The starting design is a helical minibinder of 75 residues, set against the protein component of ribonuclease P from Mycoplasma pneumoniae.

Target sequence: MSAKTKHHLRDRKVFAALLRSKRRFFSTFLMAYFMPNRVRTWRAAVSISKTKYKLAVERNLIRRQVKAIMREQFCNLNAVDVLVIINQGFLELTFKEKQTIFLNLCQKLQELDAPKPK

Starting sequence: ESEEEEDEEMLKGLLPVADIEEQKAGFEEYFKNSPQMLAVVRAEFDKVRGREITLGEFFEIATNIMSAWGRVLAQ

Predicted structure:
Amino acid sequence: MSAKTKHHLRDRKVFAALLRSKRRFFSTFLMAYFMPNRVRTWRAAVSISKTKYKLAVERNLIRRQVKAIMREQFCNLNAVDVLVIINQGFLELTFKEKQTIFLNLCQKLQELDAPKPK
Amino acid sequence: ESEEEEDEEMLKGLLPVADIEEQKAGFEEYFKNSPQMLAVVRAEFDKVRGREITLGEFFEIATNIMSAWGRVLAQ
């Protein structure tokens, strides 16, 4: 089984472009950069600080939770790349609080990803 | 696990000085009405003034700033 999915962002050149995009989402527990892409789906990468989450089991849990939320909430996005940076305190949030942060992010992505006319 | 390895490989990418200054300016604009947070932003970016850094180093700077902001808001 390939560990790669169609929604996993892995292109190194894209990360530099994301940081230059000036499309930013700020929250105390999560920061994100996003931009349009040319592949007909959403793609995401997740960065989790090893200094703030030292245990691999914690980072793996956060990654699984974040991917589950994104799969649920981002399913209608067509052509956006997003880099999510997880800060300390995120794991300790309730699941509802985590979902709320991602709903706010999803709204910004939807504004960028508006359907083409006709 | 393979996706974590690809995400970890991303963190080794380099961010040139001009891009770092643009990121600093973005935080300064976001926090323009908070002298306390402006001081935090400036102190964090002073650690790396004038040199390239990895994306991982930048994300540590960014998360340190956002953690400080969380503490300010909790007051």

All structures and outcomes here are computed predictions, with no laboratory measurement behind them.

The binder's acidic helix 1 pairs with basic target residues, including R59, R63 and K67. Helix 2 lies across target L19, F26 and Y33, while helix 4 covers target I85 and reaches the loops bearing K52 and N87. Each trial modifies the parent, meaning the best design so far.

## Trial 1

In the presence of E3D, Q23S and S67Q, predicted binding appears greatly diminished. Binder D3 keeps the salt bridge to target K67, and Q67 hydrogen-bonds to target Q88 instead of N87. The short S23 loses hydrogen bonds to target Y33 and the L19 backbone, a possible cause.

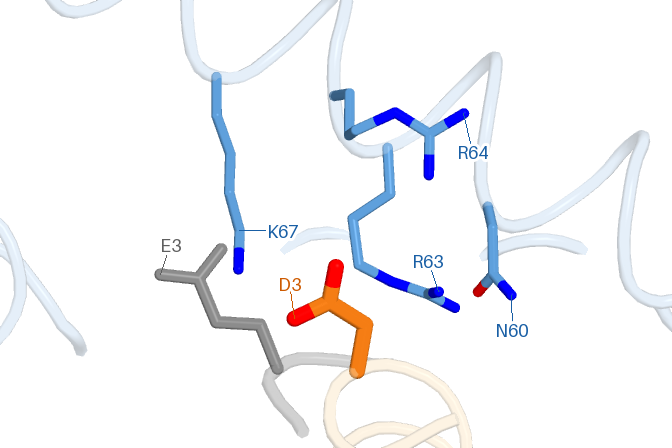
E3D near target R63 and K67, with the old binder overlaid on the new pose (old side chain gray, new orange, target blue). Dashes in these pictures mark polar contacts in a single prediction; the discussion ignores those that don't recur across predictions.

## Trial 2

After E8A, G13M and D19L, the modelled interface is plausibly more stable. Binder M13 gains contact with target R12 and F15, and binder L19 rests against target L19 and R20. Added nonpolar packing may outweigh the lost salt bridges to target K50, R20 and R12. This variant becomes the parent.

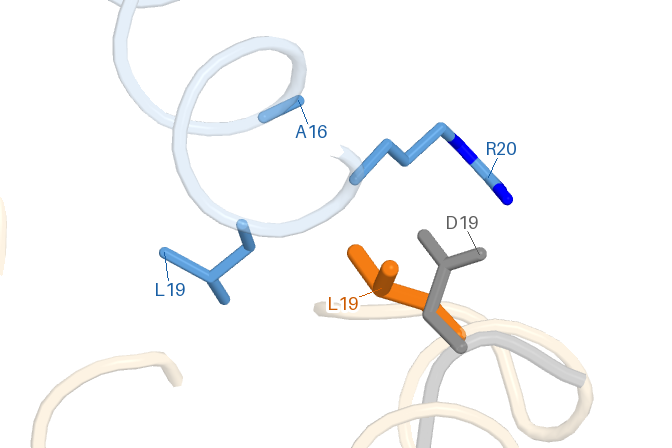
D19L beside target A16, L19 and R20.

## Trial 3

Together, M10A, L19D and G70A appear inconsequential for predicted binding. Binder A10 still touches target F15, A70 meets target T28, and D19 trades packing for a salt bridge to target R20. Gains and losses may cancel, and the parent stays.

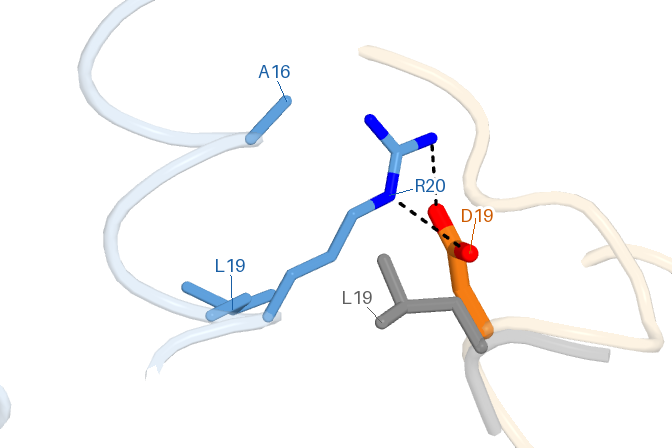
L19D beside target A16, L19 and R20.

## Trial 4

For E3T, D7W, L19Q and E60N, the net prediction is poorer binding. Binder W7 reaches target F15, S47 and L83, and Q19 hydrogen-bonds to target R20. However, salt bridges to target K67, R63 and K52 disappear, and removing three acids probably suits this basic surface poorly.

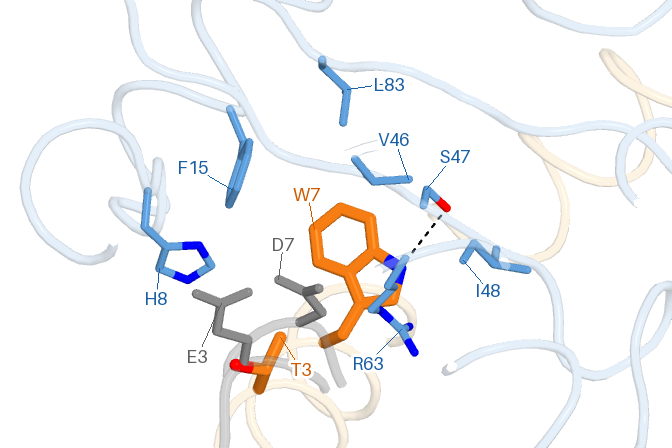
D7W and E3T with target H8, F15, S47 and R63.

## Trial 5

With E4Q and Q23W, expected affinity falls sharply. Binder Q4 gives up the salt bridge to target R59, and helix 1 contacts rearrange. The bulky W23 holds target L19 but loses target Y33, suggesting a poor fit between them.

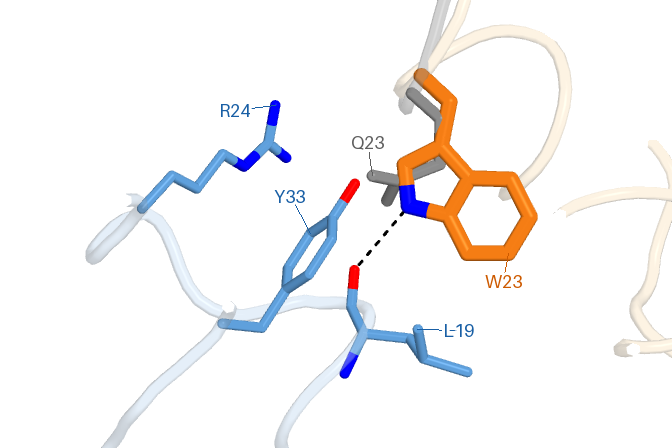
Q23W with target L19, R24 and Y33.

## Trial 6

In the presence of P16E, M66N and S67T, computed binding appears unaffected, although the pose shifts. Binder E16 pairs with target R12, and T67 keeps a hydrogen bond to target N87. Binder N66 exchanges broad packing for hydrogen bonds to target N87 and the S27 and L30 backbone, perhaps an even trade.

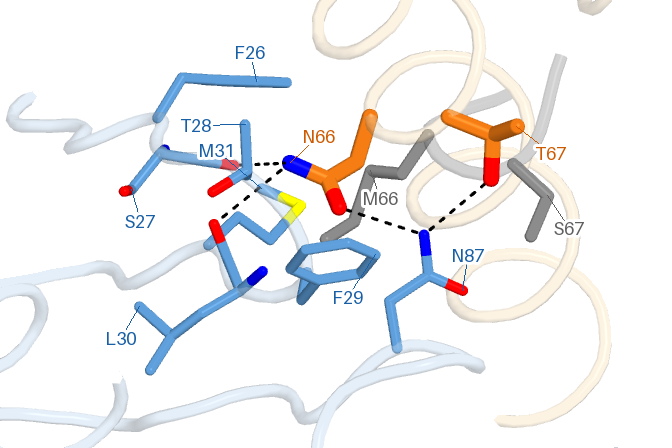
M66N and S67T with target F26, S27, L30 and N87.

## Trial 7

After L11H and F59V, the predicted interface is plausibly more stable. Binder H11 hydrogen-bonds to target S47, which leucine only grazed. The smaller V59 keeps target I85 and leaves S47 and L83 for S49. A polar partner may suit the target's S47 hydroxyl, though neither replacement is tested alone. Both are carried forward.

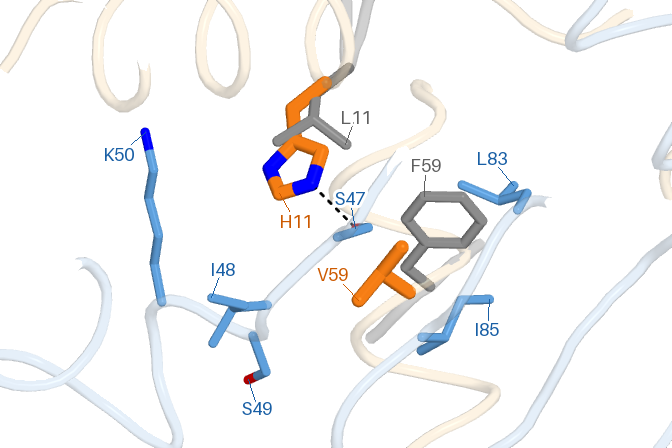
F59V and L11H with target S47, S49 and I85.

## Trial 8

E1Q, K12R, Y30H and W69Y appear slightly beneficial to modelled binding. Binder positions 1 and 12 make no lasting target contact, and the rings at 30 and 69 lie against target F26 before and after. The contacts do not explain the small gain. All four replacements enter the parent.

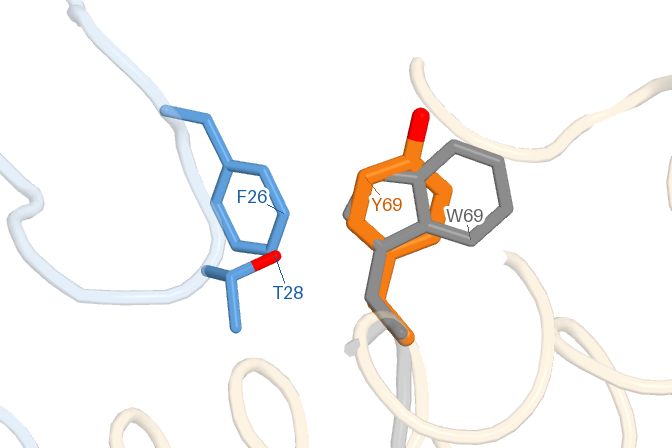
W69Y beside target F26 and T28.

## Trial 9

For E3D and E4D, the net prediction is essentially unchanged binding. The shorter acids preserve salt bridges to target K67, R59 and R63, suggesting that charge matters more than reach. E3D thus seems a less likely cause of the loss in trial 1.

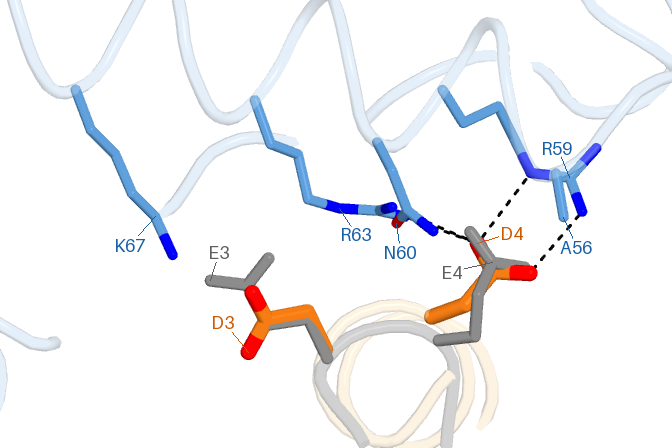
E4D and E3D with target R59, R63 and K67.

## Trial 10

With D7E, M10L, H11K and Q23L, expected affinity stays about level. Binder E7 retains target R63, L10 retains target F15, and K11 hydrogen-bonds to the target I48 backbone. Binder L23 forfeits its hydrogen bonds yet still contacts target L19 and Y33, so fit may matter more than polarity there.

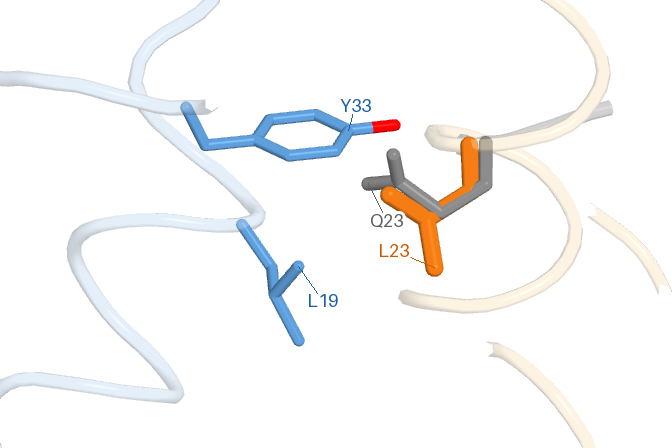
Q23L with target L19 and Y33.

## Trial 11

In the presence of E3W, H11T, V59I and T63E, predicted binding appears greatly diminished. Binder I59 keeps target I85, but W3 loses the salt bridge to target K67 and T11 the hydrogen bond to target S47. Binder E63 leaves target K52 and N87 for S49 and I85, possibly placing charge unfavorably against nonpolar surface.

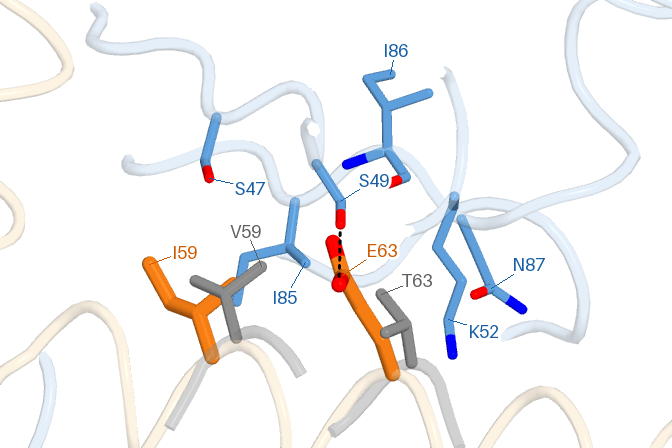
T63E and V59I with target S49, K52, I85 and N87.

## Trial 12

After E4F, M10D and N64E, the computed interface is plausibly less stable. Binder E64 gains a salt bridge to target K52, but F4 loses those to target R59 and R63, and D10 sets a carboxylate against target F15. Either of the latter changes could be responsible.

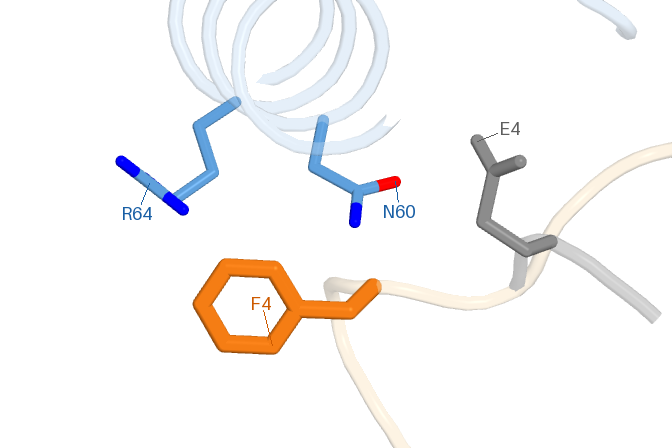
E4F near target N60 and R64, with the old binder overlaid on the new pose.

## Trial 13

M10I, L19D, V59F and Y69E appear detrimental to predicted binding. Binder I10 keeps target F15, and F59 returns to target S47. Binder D19 scarcely reaches target R20, while E69 leaves target F26, so lost nonpolar packing is a reasonable explanation.

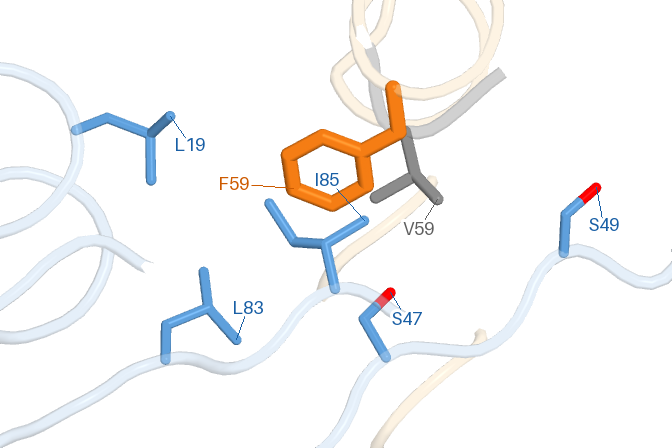
V59F with target S47, S49 and I85.

## Trial 14

For L15M, E60L and M66S, the net prediction is poorer binding. Binder M15 preserves contact with target L19, but L60 loses its polar links to target S49, T51 and K52. Binder S66 gains hydrogen bonds while covering less of the target's F26–M31 stretch. Either loss may contribute, although asparagine at 66 is tolerated in trial 6.

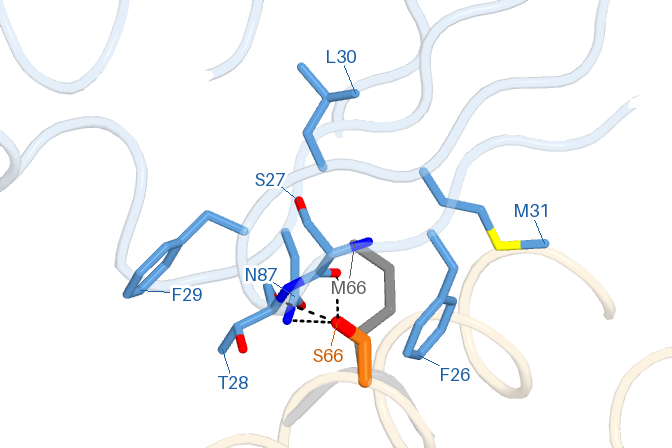
M66S beside target F26–M31 and N87.

## Trial 15

With L19D, E60Y, T63D and G70T, expected affinity drops steeply. Binder D19 loses target L19, and T70 only brushes target T28. Binder Y60 and D63 still touch target K52 but surrender the salt bridge and hydrogen bond to it. As in trial 11, an acid at 63 may be unsuitable.

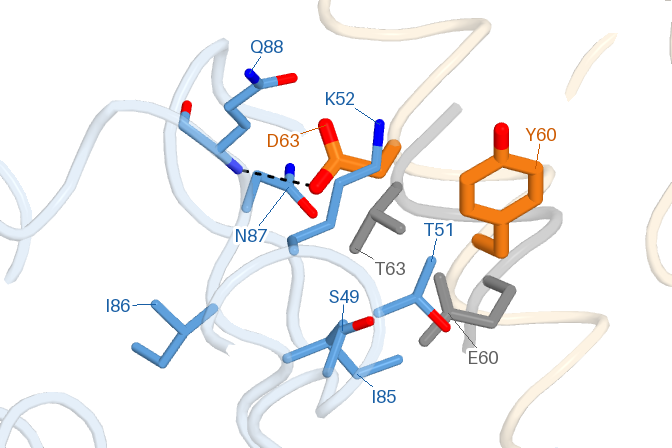
T63D and E60Y with target T51, K52, N87 and Q88.

## Trial 16

In the presence of Q23Y, H30L and F58M, modelled binding appears greatly diminished. Binder L30 keeps target F26, and Y23 still touches target L19 and Y33, but M58 loses both. Binder F27 also parts from target F26 and M31. A large ring at 23, the missing ring at 58, or both may disrupt this hydrophobic cluster.

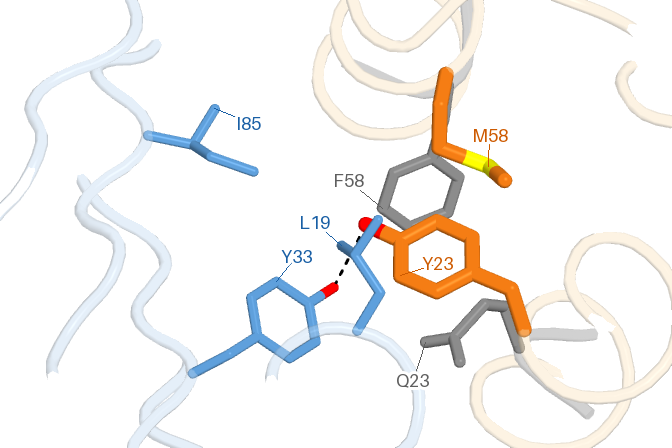
Q23Y and F58M with target L19, Y33 and I85.

## Trial 17

After V59S, E60Y and N64E, the predicted interface is plausibly as stable as before. Binder S59 trades packing for a hydrogen bond to target S47. Binder Y60 loses the salt bridge to target K52 while E64 forms one, which may compensate.

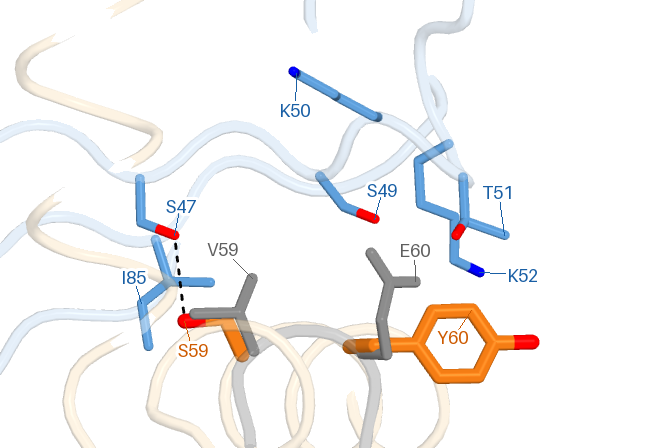
E60Y and V59S with target S47, T51 and K52.

## Trial 18

D7H and G70T appear inconsequential for computed binding. Binder T70 meets target T28, and H7 leaves target R63 for I48 and K50. Binder E3 now forms a salt bridge with target R63, perhaps covering the loss.

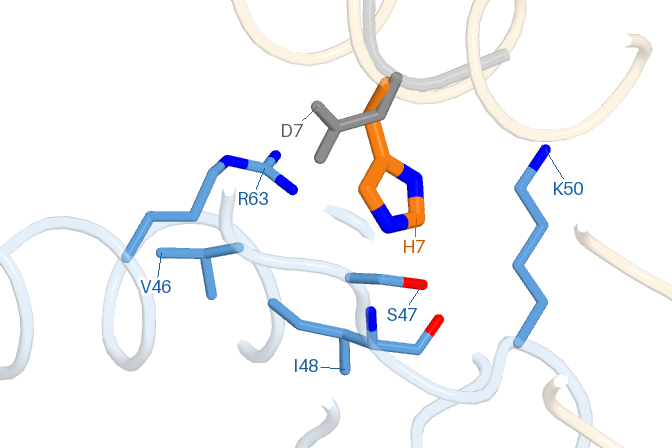
D7H with target I48, K50 and R63.

## Best design and target preferences

The best design is the trial 8 variant, predicted to bind far better than the start. It carries E1Q, E8A, L11H, K12R, G13M, D19L, Y30H, F59V and W69Y.

Final sequence: QSEEEEDAEMHRMLLPVALIEEQKAGFEEHFKNSPQMLAVVRAEFDKVRGREITLGEFVEIATNIMSAYGRVLAQ

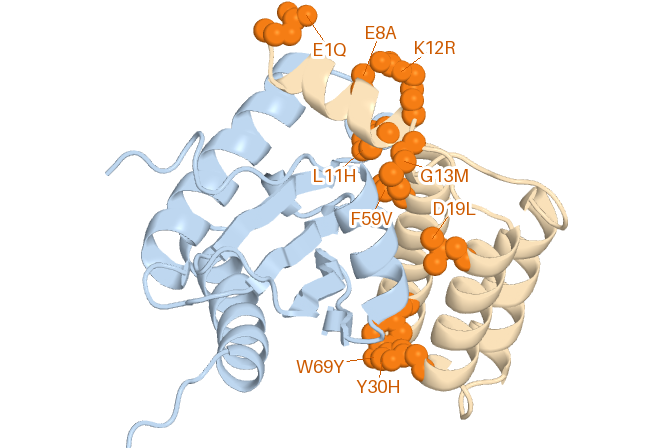
The final complex, with the target pale blue, the binder pale orange and side chains differing from the start as orange spheres.

Because replacements come in groups, individual preferences are inferences. The predictions favor acids at binder positions 3 and 4, facing target R59, R63 and K67, and an acid at 60 or 64 for target K52. They favor nonpolar packing from binder M13, L19, F27 and F58 across target F15, L19, F26 and Y33, with binder M66 and rings at 30 and 69 around target F26. Near target S47 and I85, they prefer a hydrogen-bonding residue at binder position 11 combined with a small one at 59. Binder position 23 suits a medium-sized glutamine or leucine, and 63 a neutral threonine. They disfavor serine or aromatics at 23, acids at 63, and stripping helix 1 of its salt bridges.